# An antibody Fv against a PilZ domain-containing protein

The surface covered by the binder lay mostly on the β-strands of a PilZ domain-containing protein from Gammaproteobacteria, extending into nearby loops and a short helical segment. It mixed aliphatic side chains with acidic and basic ones.

Target sequence: MQTTARQYEEKRNFIRMNVDTGITFTKMGGQERHEARCRNLSGAGMLLETKKKLSAGERLRVNIPSDGPNFSPLNATVEVIRVDAIPDLHKFIVGVVIRQIEN

Starting Fv: VH: EVQLVESGGGLVQPGGSLRLSCAASGFTISKYDMNWVRQAPGKGLEWVGQIDSKVLEGTTHYAESVKGRFTISRDDSKNSLYLQMNSLKTEDTAVYYCARLNTDPFGAKSYWGQGTTVTVSS VL: DIVMTQTPLSLSVTPGQPASISCKSSQSLQIFDDILQLNWVLQKPGQSPQRLIYEASNRDSGVPDRFSGSGSGTDFTLKISRVEAEDVGVYYCMQSYSPPTFGQGTKLEIK

Computed backbone of the complex, before any changes:
Amino acid sequence: MQTTARQYEEKRNFIRMNVDTGITFTKMGGQERHEARCRNLSGAGMLLETKKKLSAGERLRVNIPSDGPNFSPLNATVEVIRVDAIPDLHKFIVGVVIRQIEN
Amino acid sequence: EVQLVESGGGLVQPGGSLRLSCAASGFTISKYDMNWVRQAPGKGLEWVGQIDSKVLEGTTHYAESVKGRFTISRDDSKNSLYLQMNSLKTEDTAVYYCARLNTDPFGAKSYWGQGTTVTVSS
Amino acid sequence: DIVMTQTPLSLSVTPGQPASISCKSSQSLQIFDDILQLNWVLQKPGQSPQRLIYEASNRDSGVPDRFSGSGSGTDFTLKISRVEAEDVGVYYCMQSYSPPTFGQGTKLEIK
Repeated sequence: MQTTARQYEEKRNFIRMNVDTGITFTKMGGQERHEARCRNLSGAGMLLETKKKLSAGERLRVNIPSDGPNFSPLNATVEVIRVDAIPDLHKFIVGVVIRQIEN
Repeated sequence: EVQLVESGGGLVQPGGSLRLSCAASGFTISKYDMNWVRQAPGKGLEWVGQIDSKVLEGTTHYAESVKGRFTISRDDSKNSLYLQMNSLKTEDTAVYYCARLNTDPFGAKSYWGQGTTVTVSS
Repeated sequence: DIVMTQTPLSLSVTPGQPASISCKSSQSLQIFDDILQLNWVLQKPGQSPQRLIYEASNRDSGVPDRFSGSGSGTDFTLKISRVEAEDVGVYYCMQSYSPPTFGQGTKLEIK
């Protein structure tokens, strides 16, 4: 099922239920797993916190793990649109848009 | 119901050590950045330090005034936050609060404990 | 560290009159162009601090609508449209852009 902003909106309640579990991601073309915490949600995107430096334009495969037995993990392709470094906390605030949900 | 309960305060001589505890209930402490904030008698609020959520690897950060003397840790199995205070000085005399200060994506409230009093005097 | 400067440091207000507290930060508290890492915290006499406003202008649950926050960049304001006796306490601005820091506090008293 291919994702639009509307289709992501339909999945927002699932994401709300799983926000406390954190998010894992890999860069497109890469194999290394990284962690992020979802800090904010909008209709078509997420604000993430991570220790991994990213750049605008990068595509990531994101996994939002299931918080219980009755829900499937959410996998999505996102694109980085903004990065703000917070050097004193050694982390980055990353705005992403959801391009495609896979499951 | 969310609660944060500090304990371990008391009277200690300069150069001494003290360990504060903060028991959390109603939420999983490792999912949030957790903070220690202090207030000297008659003074304003002063941030002491932070431990990041587990997703951000539990990295610790400290105010310059306490760096090297204070250590923040977390025990996830007890849902508890700790502040180890060494080489205490009279200027460390304060009420110490544990707090969840950061907003999550759904506008969850911040929470503060009731505080525990540390008095450093000879 | 980001320095937070509040004015005034104390305020004596007749009940029913408005109050305004200013907070200035030593650098911008804006993430991107639209997310402001500025909070207002109230400590009532004998109580622990409690947050009133987050992201500069959003009231926490249960905070009366007579409290409003505004501002952008480095300049922020907390307004109370009609001060009531229960509003007595010390008001702090707090930044959450980097390691948190607090303003000096503004003590609000009833005249």

All structures were computed, and every outcome is a prediction from a modeled interface rather than a measurement. Binder residues carry H: or L: for the heavy or light chain, while target residues have no prefix. Numbering runs sequentially along each chain, without an antibody numbering scheme. Each trial was built on and compared with the incumbent, the best design up to that point.

## Trial 1: L:F32L

Replacing phenylalanine with leucine in CDR-L1 improved predicted binding, and the variant became the incumbent. L:Phe32 had rested against Leu47 and Arg82. Leucine kept those contacts, reached Asp84 and Ile93, and added backbone hydrogen bonds with Arg82 and Asp84. The smaller, branched side chain probably let the loop settle closer to the strands while still covering their hydrophobic residues.

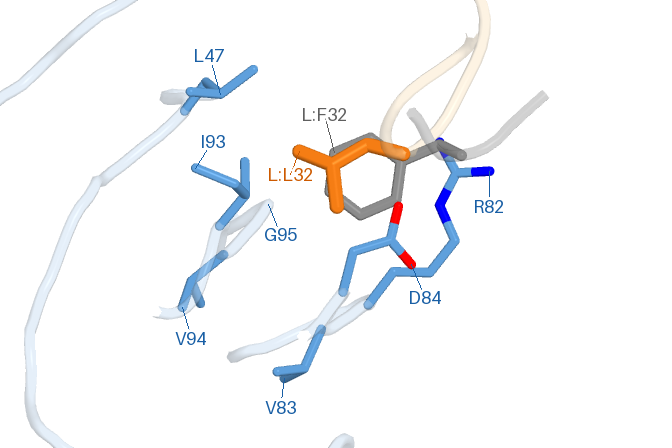
L:F32L, with the old side chain in gray, the new one in orange, and target residues including Leu47, Arg82, Asp84 and Ile93 in blue. Each close-up shows one of several predicted models, with close polar atoms joined by dashes; only those that persist from model to model count as bonds in the text.

## Trial 2: H:D104F

This CDR-H3 mutation was predicted to stabilize the complex and was carried forward. H:Asp104 had only grazed Arg37 and Arg39, whereas phenylalanine lay against Arg37, Leu47 and Glu49. A salt bridge also formed between L:Glu55 and Arg39. An aromatic ring can cover both a leucine and the aliphatic stems of charged residues, although the benefit may equally have come from removing a poorly paired carboxylate.

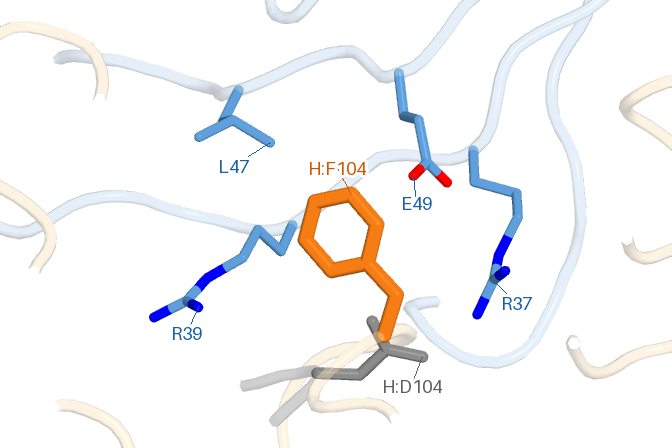
H:D104F beside Arg37, Arg39, Leu47 and Glu49.

## Trial 3: H:F104G and H:F106G

With both CDR-H3 phenylalanines changed to glycine, predicted binding was essentially unchanged, and the incumbent stayed. H:Phe104's packing gave way to glancing contact with Arg39 and Glu49. H:Phe106 had lain against Val19 and Arg39, but its replacement only brushed Asn18 and Arg39. The L:Glu55 salt bridge disappeared too. These losses do not explain the neutral result, which cautions against treating either ring as essential.

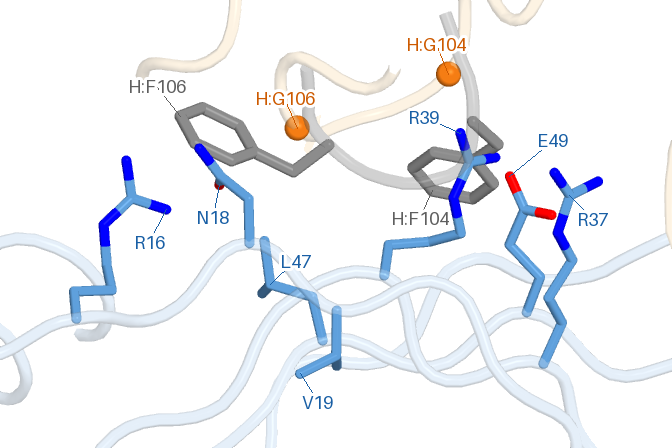
H:F104G and H:F106G with Val19, Arg37, Arg39, Leu47 and Glu49.

## Trial 4: H:E57Y

Tyrosine in place of this CDR-H2 glutamate greatly reduced predicted binding. Either residue touched Lys51, but the surroundings changed: H:Leu56 left Thr50 and Lys51, H:Asp52 gained salt bridges to Lys51 and Lys91, and H:Asp33 gained one to Lys91. Losing an acid beside a lysine and disturbing the neighboring leucine may have outweighed the new ion pairs.

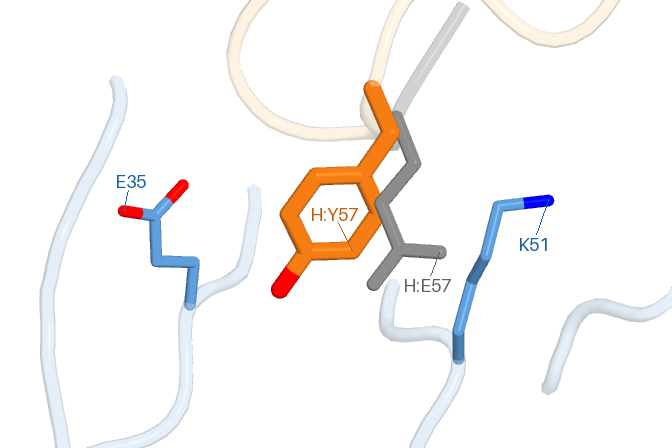
H:E57Y near Glu35 and Lys51.

## Trial 5: H:P105K and L:L32E

Together, a lysine in CDR-H3 and a glutamate in CDR-L1 were predicted to destabilize the complex severely. H:Pro105 had no consistent partner, while lysine reached Val19 and Asp20. L:Glu32 retained a backbone hydrogen bond with Arg82 but none of leucine's packing, and CDR-H2 lost contacts with Glu35, Arg37 and Thr50. A carboxylate is plausibly a poor match for a hydrophobic patch bordered by Asp84, though neither mutation was tested alone.

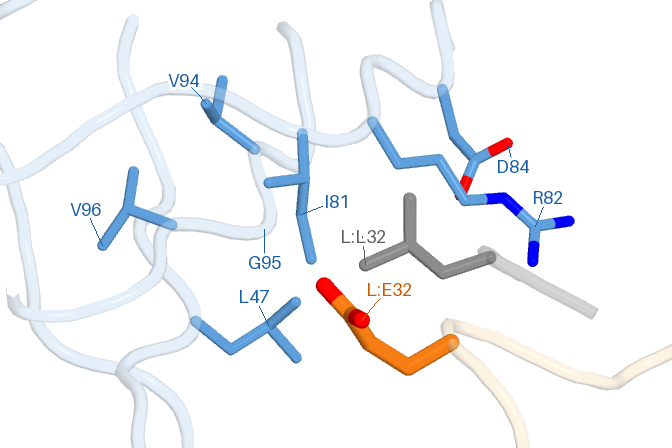
L:L32E with Leu47, Arg82, Asp84 and Val94.

## Trial 6: H:F106D

Aspartate at this CDR-H3 position made no appreciable difference to predicted binding and was not retained. Phenylalanine had touched Val19 and Arg39; aspartate gave up Val19 but stayed against Arg39 and formed a salt bridge with it. The ion pair may have replaced the lost packing, or, as the glycine variant also suggested, this side chain may have mattered little.

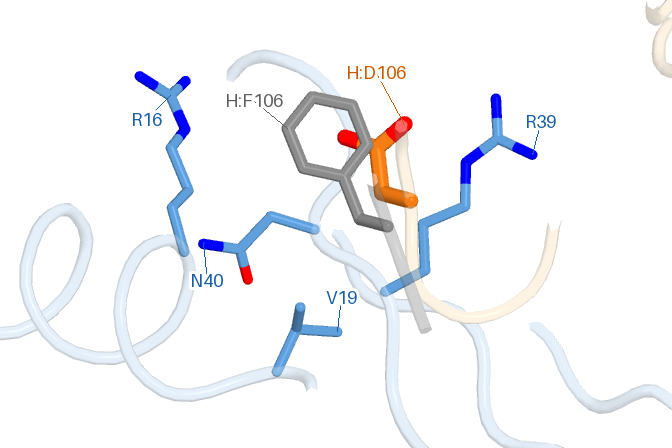
H:F106D among Arg16, Val19, Arg39 and Asn40.

## Trial 7: L:L32K

Predicted binding fell sharply when lysine replaced the CDR-L1 leucine. The variant could not be placed reliably on the target, so its contacts are unknown. Leucine had occupied a site lined by Leu47, Ile93 and Arg82, where a lysine would presumably have to shed water and approach another positive charge.

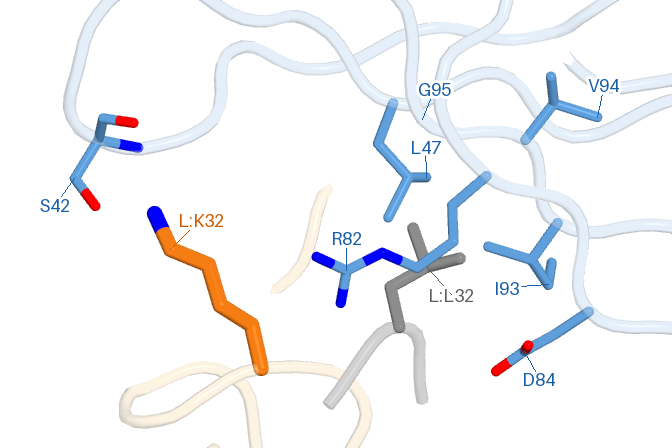
L:L32K laid onto the incumbent's pose, near Leu47, Arg82, Asp84 and Ile93.

## Trial 8: H:F104R

An arginine here in CDR-H3 was predicted to destabilize the complex strongly. It exchanged phenylalanine's packing against Arg37, Leu47 and Glu49 for a salt bridge with Glu49, and came close to the positive charge of Lys91. H:Val55 also lost Arg37, and H:Leu56 lost Lys51. Glu49 has basic neighbors, so pairing with it probably brought repulsion as well as attraction.

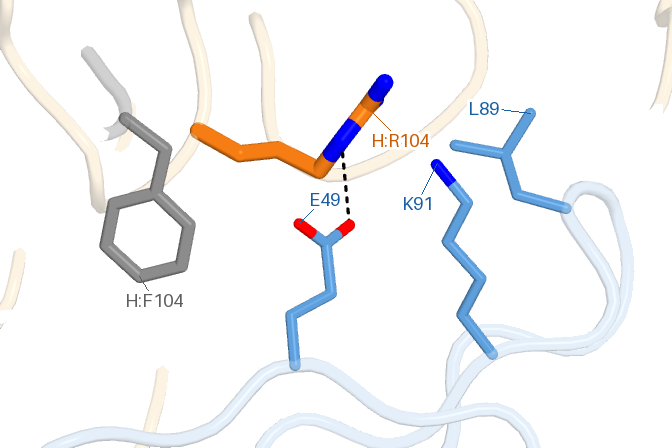
H:F104R with Glu49, Leu89 and Lys91, the old binder laid onto the new pose.

## Trial 9: H:P105N

Changing the CDR-H3 proline to asparagine left predicted binding about the same, and proline was kept. Neither residue made a persistent contact with the target. The loop apparently tolerated both a polar side chain and the loss of proline's backbone restraint.

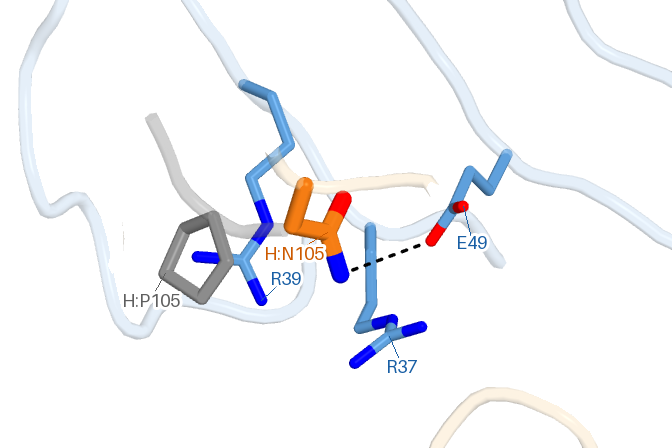
H:P105N with Arg37, Arg39 and Glu49, the old binder laid onto the new pose.

## Trial 10: H:Q50V

Valine at the start of CDR-H2 reduced predicted binding. H:Gln50 had made only marginal contact with Leu89, and valine had no regular target partner. So small a change hardly explains the outcome; glutamine may instead have helped support the surrounding binder loops.

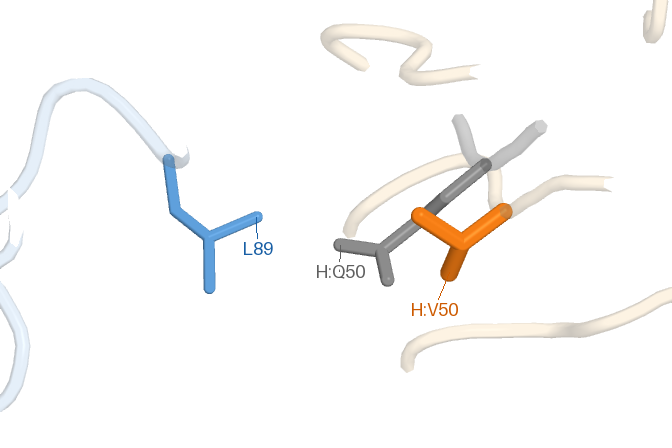
H:Q50V and the target's Leu89.

## Trial 11: L:L32N

The CDR-L1 asparagine variant showed a large reduction in predicted binding. Leucine's packing and its backbone hydrogen bonds with Arg82 and Asp84 were replaced by a hydrogen bond to Ser42. The binder shifted, separating H:Val55 from Arg37, H:Phe104 from Leu47, and L:Glu55 from Arg39. Since asparagine is neutral and close to leucine in size, the result suggests that this site needed hydrophobic character as well as fit.

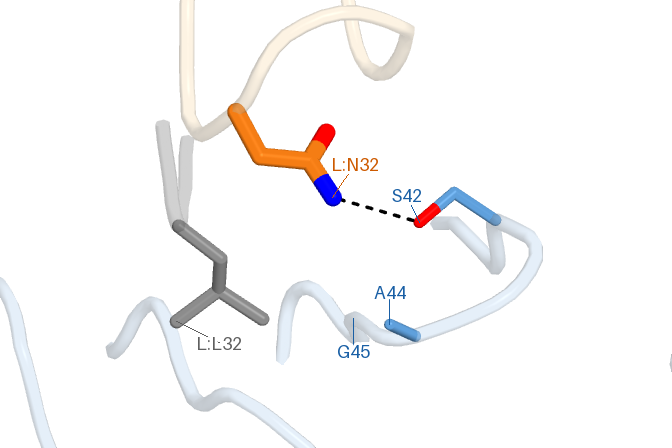
L:L32N with Ser42, Ala44 and Gly45, the old binder laid onto the new pose.

## Trial 12: H:T103D

Predicted binding held roughly steady with aspartate replacing this CDR-H3 threonine, and the incumbent was unchanged. Neither side chain engaged the target consistently. That probably explains why a charge was tolerated here, immediately beside the more sensitive H:104.

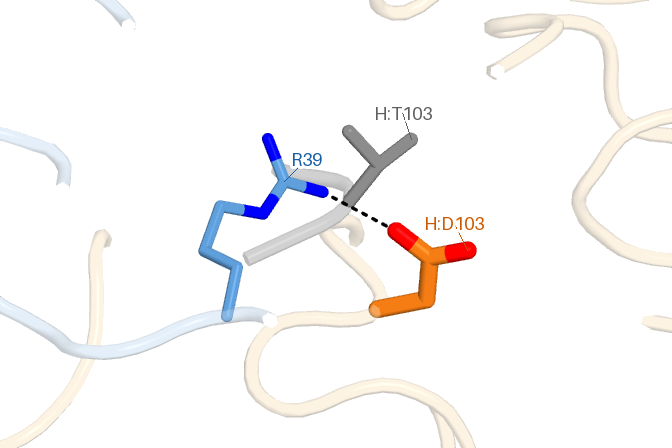
H:T103D shown with Arg39.

## Trial 13: L:I31Y and L:P99L

This pair of mutations, in CDR-L1 and CDR-L3 respectively, was predicted to stabilize the complex, and both entered the incumbent. L:Tyr31 kept isoleucine's contact with Ile93 and extended to Ile86. L:Leu99 lay against Asp88 and Leu89, as proline had. Elsewhere, H:Asp52 gained a salt bridge with Lys51, H:Leu56 reached Arg37, and L:Leu32 traded packing against Asp84 for Val94. Fuller coverage of the aliphatic surface is a reasonable explanation, but neither mutation can be credited separately.

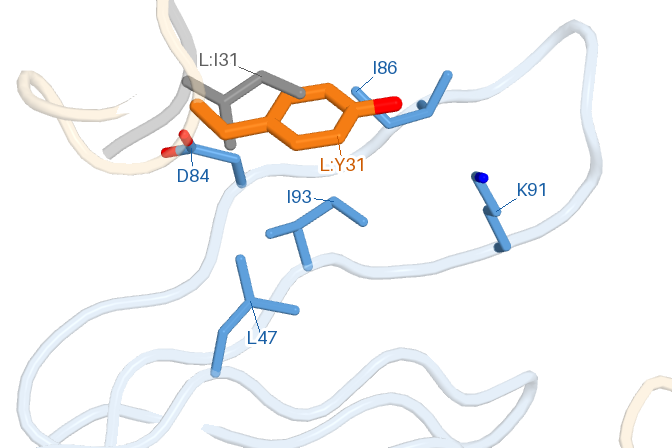
L:I31Y beside Leu47, Asp84, Ile86, Lys91 and Ile93.

## Trial 14: L:S98T

Adding a methyl group to this CDR-L3 serine had little effect on predicted binding, so serine remained. Both residues merely skimmed Ile86, Asp88 and Leu89. Among the changes elsewhere, H:His61 gained a hydrogen bond to the Asp88 backbone and H:Phe104 exchanged Leu47 for Cys38. A lightly engaged position seemed able to absorb a conservative substitution.

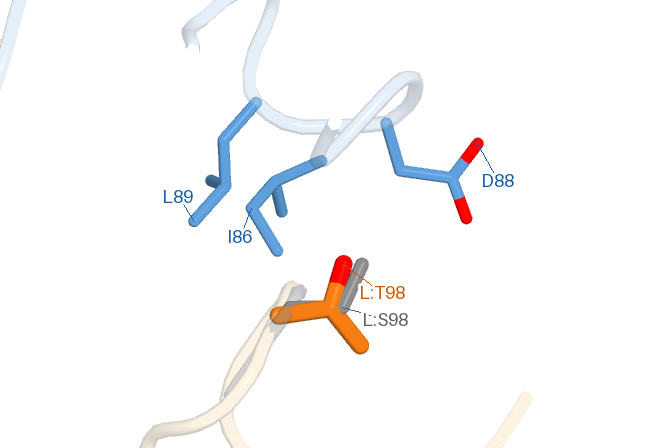
L:S98T next to Ile86, Asp88 and Leu89.

## Trial 15: H:F104W and L:S98W

Placing tryptophan in both CDR3 loops greatly reduced predicted binding. H:Trp104 touched Arg39 and Asn40, abandoning phenylalanine's contacts with Arg37, Leu47 and Glu49. L:Trp98 pressed against Ala85, Ile86 and Ile93, where serine had hardly engaged the target. The binder moved, and Lys51 lost its contacts with H:Asp52 and H:Leu56. The added bulk may have been incompatible with the earlier pose, though either ring, or both, could have been responsible.

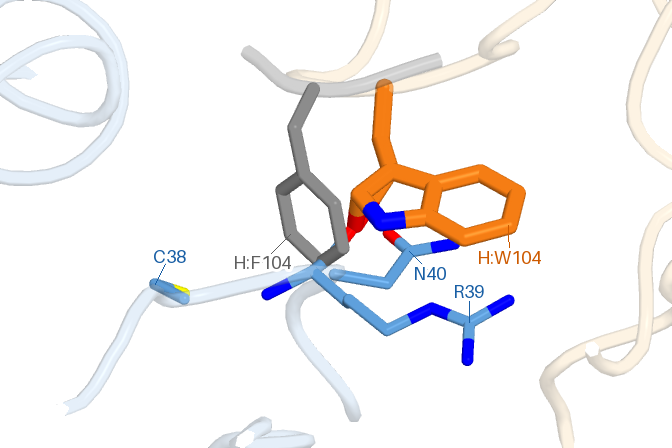
H:F104W with Cys38, Arg39 and Asn40, the old binder laid onto the new pose.

## Trial 16: H:L56Y

This CDR-H2 mutation was predicted to destabilize the complex. Tyrosine preserved leucine's contacts with Arg37, Glu49, Thr50 and Lys51, reached Lys91, and hydrogen-bonded to Glu49 and to the backbones of Arg37 and Glu49. Meanwhile, H:Asp52 switched its salt bridge from Lys51 to Lys91. The richer contacts do not account for the decline, which might reflect that switch or the cost of burying polar groups.

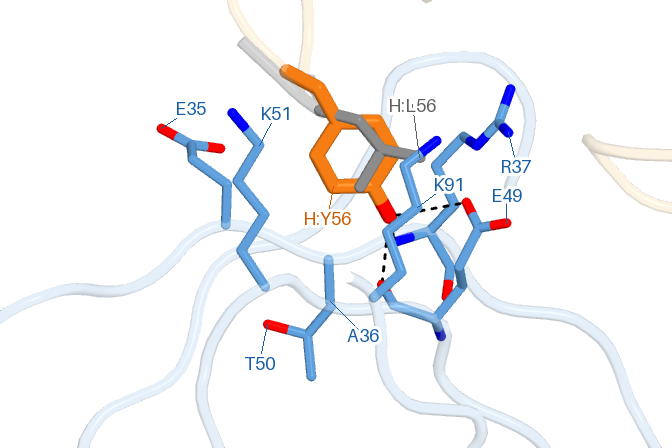
H:L56Y among Arg37, Glu49, Thr50, Lys51 and Lys91.

## Trial 17: H:F104Y and L:L99D

Tyrosine in CDR-H3 combined with aspartate in CDR-L3 lowered predicted binding steeply. No dependable pose emerged, leaving the new contacts unknown. In the incumbent, H:Phe104 had covered Arg37, Arg39, Leu47 and Glu49, and L:Leu99 had met Asp88 and Leu89. Aspartate could have been repelled by Asp88, and the tyrosine hydroxyl could have been hard to accommodate, but their effects were not separated.

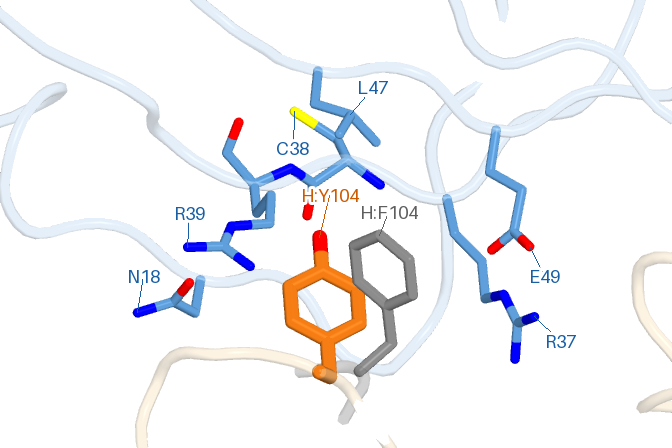
H:F104Y laid onto the incumbent's pose, near Arg37, Arg39, Leu47 and Glu49.

## The best-ranked design

The incumbent from trial 13 ranked highest, carrying H:D104F, L:I31Y, L:F32L and L:P99L. Its predicted binding was greatly improved over the start, and its interface was modeled with confidence.

Its sequence: VH: EVQLVESGGGLVQPGGSLRLSCAASGFTISKYDMNWVRQAPGKGLEWVGQIDSKVLEGTTHYAESVKGRFTISRDDSKNSLYLQMNSLKTEDTAVYYCARLNTFPFGAKSYWGQGTTVTVSS VL: DIVMTQTPLSLSVTPGQPASISCKSSQSLQYLDDILQLNWVLQKPGQSPQRLIYEASNRDSGVPDRFSGSGSGTDFTLKISRVEAEDVGVYYCMQSYSLPTFGQGTKLEIK

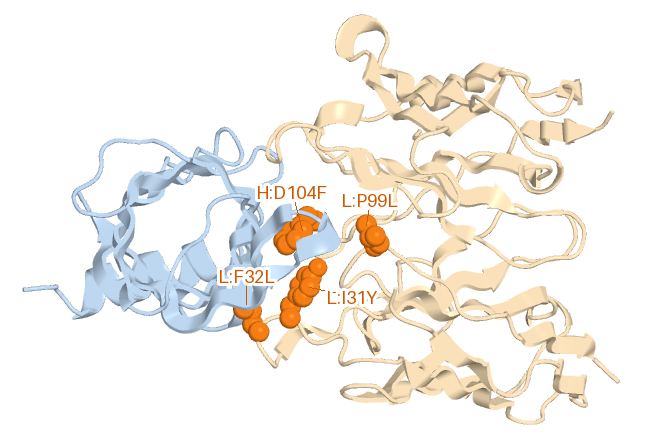
The whole final complex, with the target in pale blue, the binder in pale orange, and the side chains that differ from the start as orange spheres.

## What the target wants from a binder

The predictions favor hydrophobic coverage of the strands around Leu47 and Ile93. The clearest preference was at L:32, where leucine combined packing with backbone hydrogen bonding and outperformed phenylalanine, while lysine and asparagine fared far worse. L:Tyr31 and L:Leu99, favored as a pair, covered the adjoining surface at Ile86 and Leu89.

At H:104, the predictions favor an uncharged residue, with phenylalanine ahead of aspartate and arginine. The tolerated double glycine variant suggests that avoiding charge may matter more than the ring itself. Tryptophan and tyrosine appeared only in unfavorable pairs, so their individual effects remain uncertain. Around Arg37 and Lys51, the models favor keeping H:Leu56 and H:Glu57 over introducing tyrosine, and they prefer glutamine to valine at H:50.

In the best model, binder acids met the target's basic residues: H:Asp33 paired with Arg37, H:Asp52 with Lys51, L:Asp33 with Arg82, and L:Glu55 with Arg39. Positions H:103, H:105, H:106 and L:98 tolerated the single substitutions tried without benefiting from them. Overall, the predictions favor preserving the fitted hydrophobic contacts and their surrounding ion pairs, and avoiding charge or bulk that gains a local interaction while disturbing the rest of the interface.